# Fitting a nanobody to a Myxococcota DUF3806 domain

The nanobody covered a patch of a DUF3806 domain-containing protein from Myxococcota where helices meet short strands and a loop, mixing hydrophobic side chains with charged ones. All structures and binding effects here were computed from modelled interfaces, and none was measured.

Target: MDAVRRQLRDHADGLVRTLARVGIELEYDHAGVAAVDRYIEANRALWSADDCDRMALAIGAFVGECMVAVYGGQWREDAERGPGVHLPAADITAFPLTKAGKHIRGDHSDSVASFFDVAGAIIAKGGIDRM

Starting nanobody: QVQLQESGGGLVQAGGSLRLSCAASGHTSSINIMGWFRQAPGKEREFVGAIRWLGNSTSYADSVKDRFTISRDNAKNTVYLEMNNLKPEDTAVYYCAASTRIYGYTSRPENYNYWGQGTQVTVSS

Folding the sequences together gives this model.
């Protein structure tokens, strides 16, 4: 898992450098997730299918690293579903690469910002079922 | 961009074993998942199993779990499907597929960018 996490972090850091060159400063936090959400909305119509796959990897890795930093998440590999972030406080696993891919491909109900916020709300309530 | 060639299909008796190979060529550095699917006459194509490059992890359809094994030879850009204890219901055309994504369900054909031509496996009773 350490090698997998390192690869994902490298992709996320690559995104941070790429966006810095066009004046978008990312930190691994809520504001960073909001910024990549806006970046998807501004650019996805211009992306080829290959661009979409590359951006889903980079943005998904970035959002996942934000979940690690903000929610205390831990990357977990899943053979069927791919890399996910386990959120121990709520005992759930989120799949930010998949969510980024769906958002990029134009499913308007699938936003990386909303996905990140919902995870935070679940954690704040101590999981899905409070009481 | 990426070409996939299956080999190793044929006729085998029930209870027997067979090993399929899938050789990838072209821009193989972009591959992150390789999978096997199969299609019997008159049926929908179904997932058999897959291997992810990241973590070298494998997944299998329930119907073949414990009988089929996927392995990888990085030096040859080749993936193998070892099929043991074969049954007549395993009779199908077997397709190799490759994906450039590291995410998404391995069982969904729409997640695969490249497909081979298929190799026939026939299991006689």
């Amino acid at each position: 898992m350490d090698a997998v996490r390192r690869q994902l972090r490298d992709h996320a850091d690559g995104l941070v450098r790429t966006l810095a060159r066009v004046g978008i400063e990312l930190e691994y936090d809520h504001a960073g997730v909001a910024a990549v959400d806006r970046y998807i909305e501004a650019n996805r119509a211009l992306w080829s299918a290959d661009d979409c796959d590359r951006m889903a990897l980079a943005i998904g890795a970035f959002v996942g690293e934000c979940m690690v930093a903000v929610y205390g998440g831990q990357w977990r590999e899943d053979a069927e579903r791919g890399p996910g972030v386990h959120l121990p406080a709520a005992d759930i696993t989120a799949f930010p690469l998949t969510k980024a891919g769906k958002h990029i491909r134009g499913d308007h109900s699938d936003s990386v910002a909303s996905f990140f916020d919902v995870a935070g709300a679940i954690i704040a309530k101590g999981g899905i079922d409070r009481m | 961009q990426v070409q996939l060639q299956e080999s190793g299909g044929g006729l085998v008796q029930a209870g027997g074993s067979l090993r399929l190979s899938c050789a990838a060529s072209g821009h193989t550095s972009s591959i992150n998942i390789m999978g096997w699917f199969r299609q019997a006459p008159g049926k929908e194509r179904e997932f058999v199993g897959a291997i992810r490059w990241l973590g070298n992890s494998t997944s299998y359809a329930d119907s073949v779990k414990d009988r089929f094994t996927i392995s990888r030879d990085n030096a040859k850009n080749t993936v193998y499907l070892e099929m043991n204890n074969l049954k007549p219901e395993d009779t199908a055309v077997y397709y190799c597929a490759a994906s450039t994504r590291i995410y998404g369900y391995t069982s969904r054909p729409e997640n695969y960018n490249y497909w081979g031509q298929g190799t026939q496996v026939t299991v006689s009773s």

Numbering runs sequentially along each chain, without an antibody scheme. Each round mutated the working design, the best nanobody so far, and was judged against it.

## Round 1: Y103W

Y103W in CDR3 was predicted to boost binding and entered the working design. Tyrosine had hydrogen-bonded to target D53 and R105 and rested against A56 and L97. Tryptophan gave up those bonds but spread across target D53, A56, L57, L97 and T98, so broader packing probably outweighed the loss.

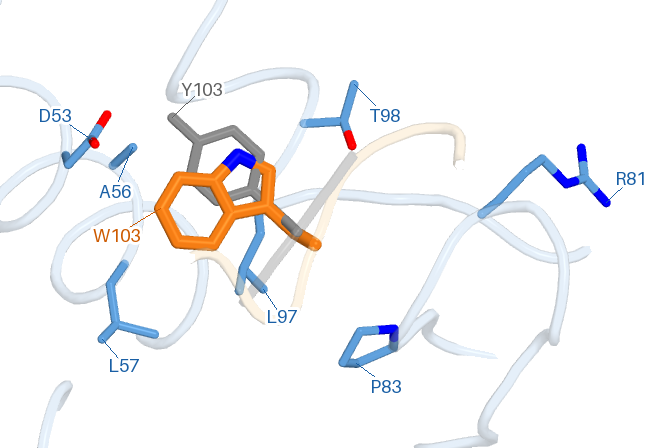
Y103W near target D53, A56, L57, L97 and T98, with the old side chain gray, the new one orange and target residues blue. Here and below, any dashes link polar atoms that lie close in one sampled model; the text counts only contacts that most of the models share.

## Round 2: I102W, W103D, G104E

With I102W, W103D and G104E, predicted affinity decreased. W102 kept isoleucine's partners, target L57, P83 and L97. D103 formed a salt bridge with target R105 but retained only T98 from tryptophan's broad footprint, and binder R101 lost its salt bridge to target D53. Lost packing may have contributed, though no mutation was isolated.

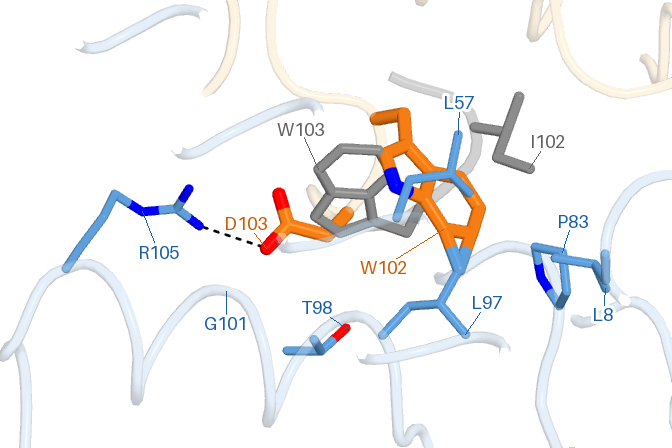
W103D and I102W beside target L57, P83, L97, T98 and R105.

## Round 3: G104A

G104A alone was expected to give a much weaker binder. Both glycine and alanine only grazed target E80 and R81. Binder I102 lost contact with target L97, while binder S107 gained a hydrogen bond to E80. These shifts hardly explain so large a drop; CDR3 may need glycine's backbone freedom here.

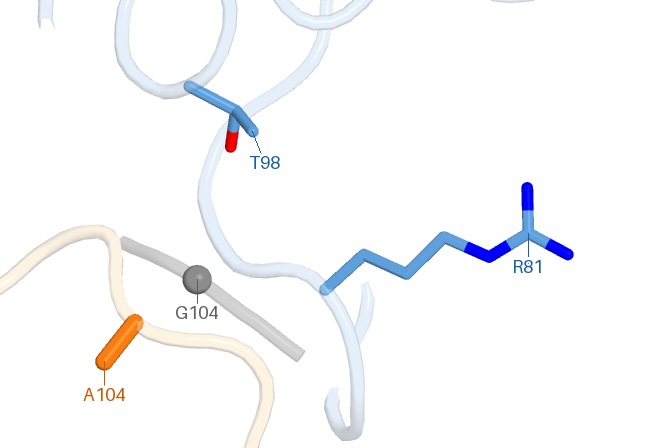
G104A next to target R81 and T98.

## Round 4: S57V, R101G, Y105F

Together, S57V, R101G and Y105F were predicted to diminish binding sharply. Binder S57 in CDR2 had touched target A79, R101 had paired with target D53, and Y105 had lain against target R81. The variant could not be placed reliably, so its contacts were unknown.

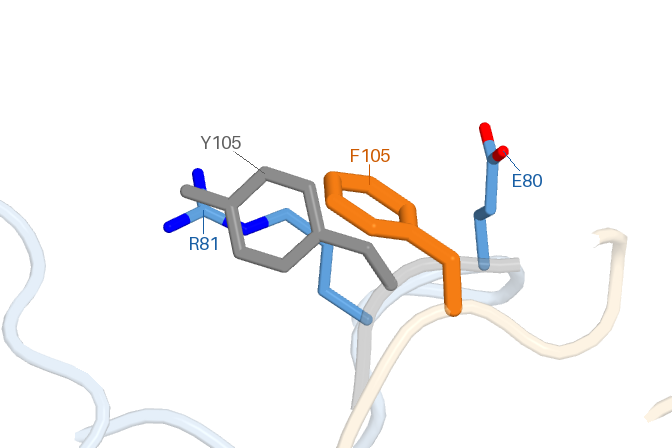
Y105F alongside target E80 and R81.

## Round 5: S57D, I102V, G104L

Predicted affinity fell steeply with S57D, I102V and G104L, and again no dependable complex emerged. Valine shortened a side chain that had reached target L57, P83 and L97, and aspartate brought negative charge near an acidic stretch. Losing G104 might have sufficed, given round 3.

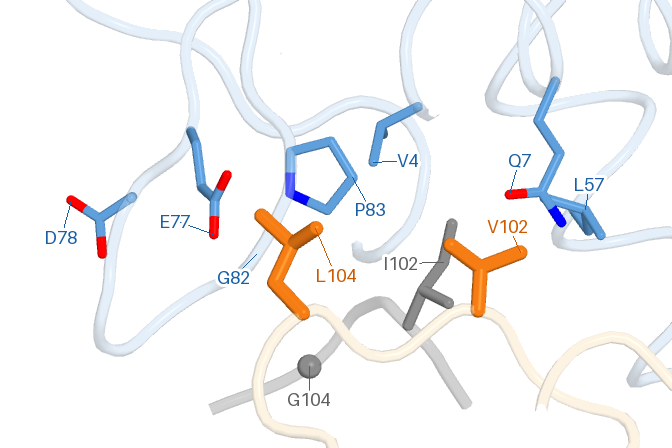
I102V and G104L with target L57, E77, G82 and P83.

## Round 6: R52Q

R52Q in CDR2 was predicted to diminish binding greatly, leaving the pose uncertain. Arginine had formed a salt bridge with target E77, hydrogen-bonded to the backbone of D78, A79 and E80, and packed against A79 and G82. Shorter, neutral glutamine presumably could not sustain that network.

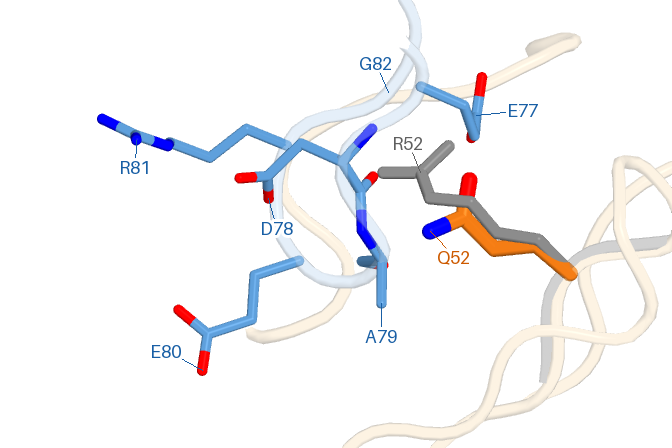
R52Q, overlaid on the earlier design's pose, with target E77 through G82.

## Round 7: R52E

R52E was also expected to make a far weaker binder, with no trustworthy placement. Glutamate cannot donate arginine's hydrogen bonds, and it would probably be repelled by target E77 and E80.

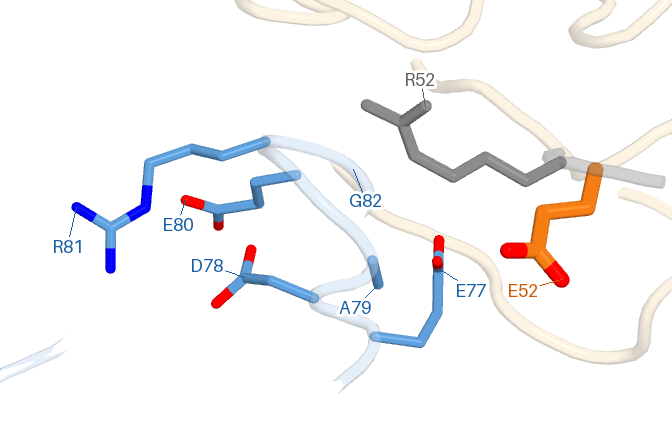
R52E beside target E77 through G82, superimposed on the earlier design's pose.

## Round 8: R52K, W103D

Pairing R52K with W103D caused a large decrease in predicted affinity and left the binding mode unresolved. Lysine kept the charge but lacked arginine's broad array of hydrogen-bond donors. Because tryptophan's packing surface was removed too, this was no clean test of lysine.

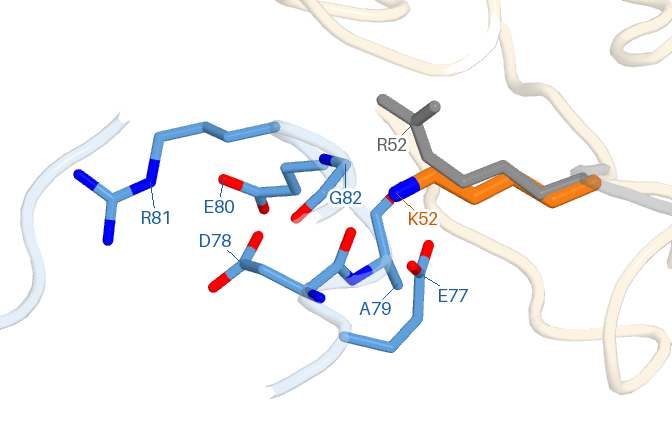
R52K laid onto the earlier design's pose near target E77 through G82.

## Round 9: I102W, Y105F

I102W with Y105F left predicted affinity about the same, and neither was adopted. W102 retained target L57 and P83 while exchanging L97 for Q7 and L8. Binder F105 lay against target R81 just as tyrosine had, suggesting that the hydroxyl was dispensable.

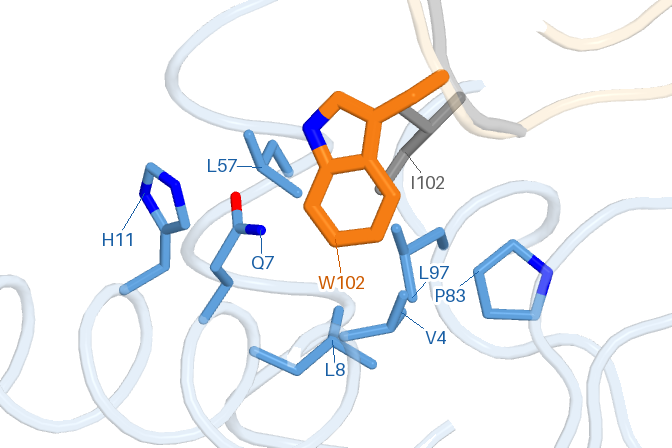
I102W among target Q7, L8, L57, P83 and L97.

## Round 10: G104Y, Y105S

The G104Y and Y105S variant was expected to be a much weaker binder and found no convincing pose. It replaced the apparently sensitive glycine and removed the ring that had covered target R81. Either could have hurt.

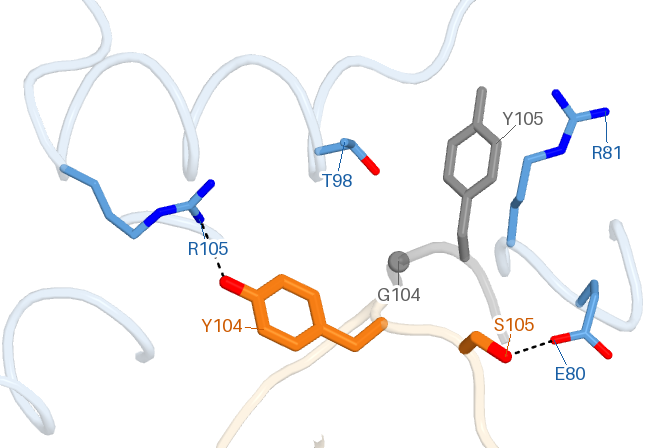
G104Y and Y105S near target E80, R81, T98 and R105.

## Round 11: I102P, T106I

Predicted affinity increased with I102P and T106I, and both joined the working design. Proline kept contact with target L57 and L97, though not P83, and may have stiffened CDR3. I106 preserved threonine's backbone hydrogen bond with target E80 and added packing against that residue. In CDR2, L54 shifted from target V4 toward L8 and P83. The gain could not be assigned to either mutation.

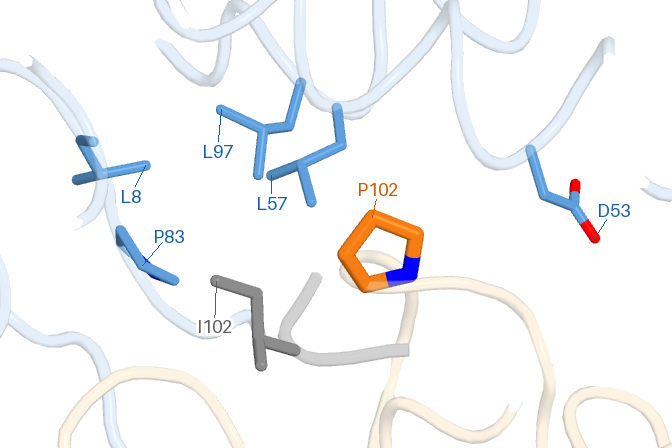
I102P beside target D53, L57, P83 and L97.

## Round 12: G55L, W103Y, Y105I

G55L, W103Y and Y105I were predicted to boost binding, and all three were carried forward. In CDR2, G55 had offered a backbone hydrogen bond to target Q7, whereas leucine packed against V4, Q7, E77 and P83, plausibly burying more surface.

W103 had by now settled against target L97, T98, G101 and R105. The restored tyrosine kept the first three, added A56 and hydrogen-bonded to R105. Binder I105 maintained packing with target E80 and R81, and H27 in CDR1 gained a hydrogen bond to target D50. The combination's success did not show that tyrosine itself beat tryptophan.

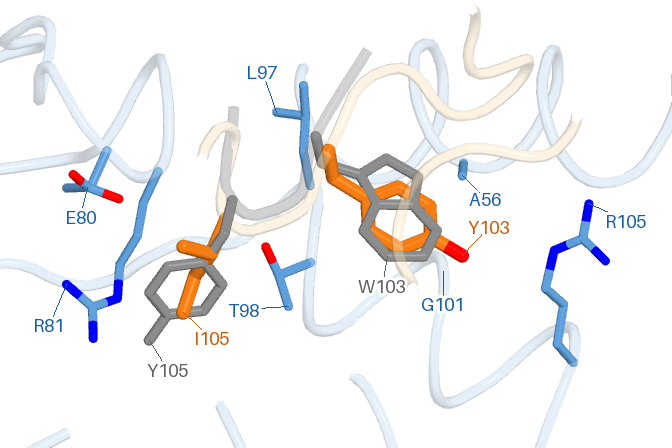
W103Y and Y105I with target A56, E80, R81, L97, T98, G101 and R105.

## Round 13: R52N, S107K

R52N with S107K was predicted to diminish binding severely, and no reliable complex was obtained. Both original side chains had hydrogen-bonded to target E80, R52 through that residue's backbone. Asparagine was probably too short to substitute, although lysine's role remained unknown.

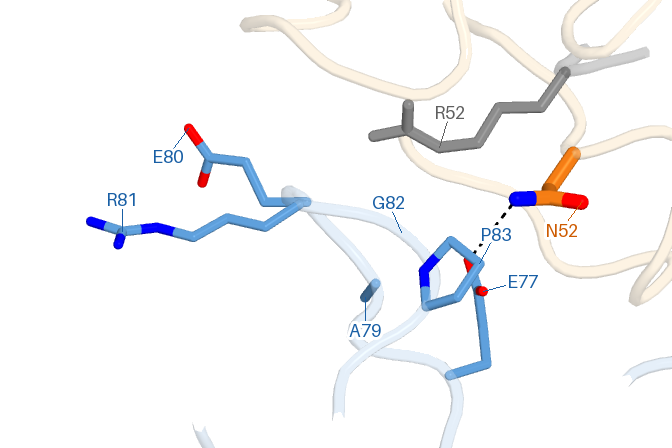
R52N near target E77, A79, E80 and G82.

## Round 14: S30G, S59H, I106L

S30G, S59H and I106L were expected to yield a weaker binder. G30 in CDR1 lost serine's faint contact with target D50. H59 in CDR2 gained packing with target A79 and E80 and a hydrogen bond to E80. L106 kept the backbone bond to E80 but lost isoleucine's packing, which may have offset histidine's new contacts.

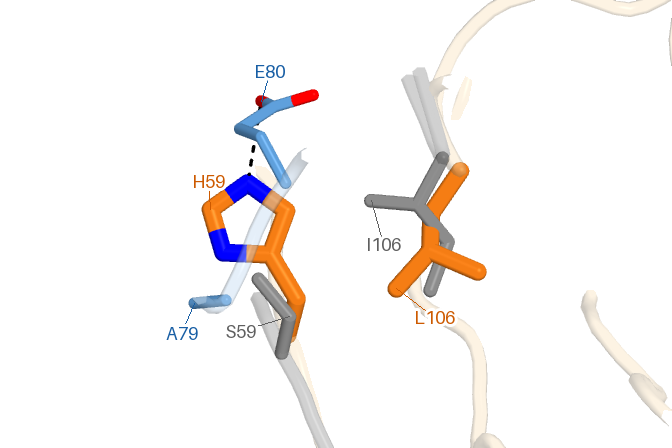
I106L and S59H beside target A79 and E80.

## Round 15: S30N, R101I, Y103D

Predicted affinity dropped far with S30N, R101I and Y103D, and the pose became uncertain. Removing binder R101 eliminated a like-charge approach to target R105, but aspartate also stripped away the ring that had covered target A56, L97, T98 and G101. Every variant with D103 had fared poorly, always alongside other mutations.

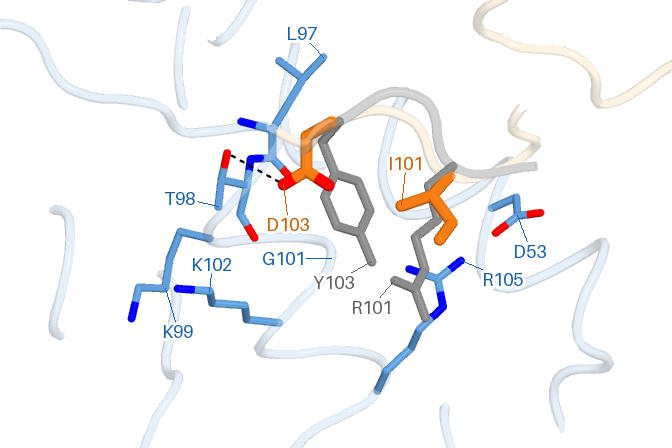
Y103D and R101I near target D53, L97, T98, G101 and R105.

## Round 16: L55M, I105M, S107D

L55M, I105M and S107D were predicted to diminish binding greatly. The methionines kept their predecessors' contacts, except that M55 lost target Q7. D107 lost serine's hydrogen bond to target E80 and may have been repelled by that acid. Binder H27 also lost its bond to target D50, and new contacts from binder R52 and L54 apparently did not compensate.

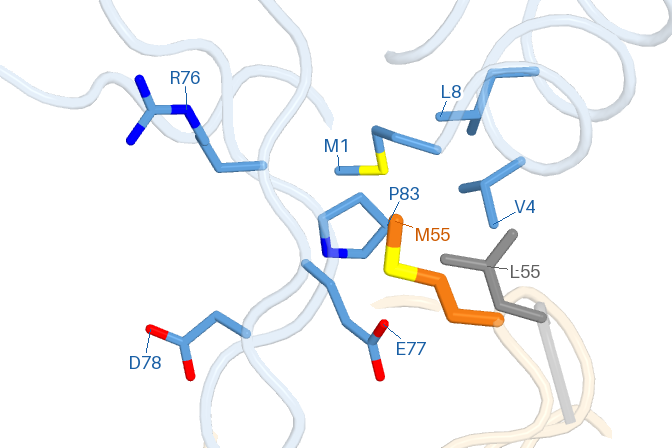
L55M among target V4, L8, E77 and P83.

## What this target wants

The best design came from round 12 and differed from the start by G55L, I102P, Y105I and T106I. It was expected to be a much stronger binder, with a confidently modelled interface.

Final nanobody: QVQLQESGGGLVQAGGSLRLSCAASGHTSSINIMGWFRQAPGKEREFVGAIRWLLNSTSYADSVKDRFTISRDNAKNTVYLEMNNLKPEDTAVYYCAASTRPYGIISRPENYNYWGQGTQVTVSS

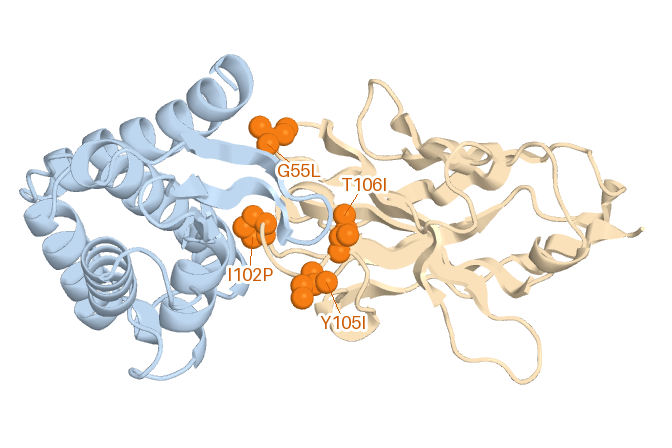
The final complex, with the target pale blue, the binder pale orange and side chains that differ from the start as orange spheres.

The predictions favor arginine at binder position 52, bonding to the backbone of the target's E80 loop, and glycine at 104. They favor an aromatic ring at 103 over target L97 and T98. Nonpolar side chains suit the surrounding positions: leucines at 54 and 55 around target P83, proline at 102 against L57, and isoleucines at 105 and 106 along E80 and R81. Binder H27, S57, T100 and S107 add hydrogen bonds to target D50, E77, D53 and E80, respectively.

The clearest things to avoid are replacing R52 or G104, since single mutations at either sharply decreased predicted affinity. Aspartate at 57, 103 or 107 and removal of binder R101 also look unfavorable, although that evidence came only from combined mutations.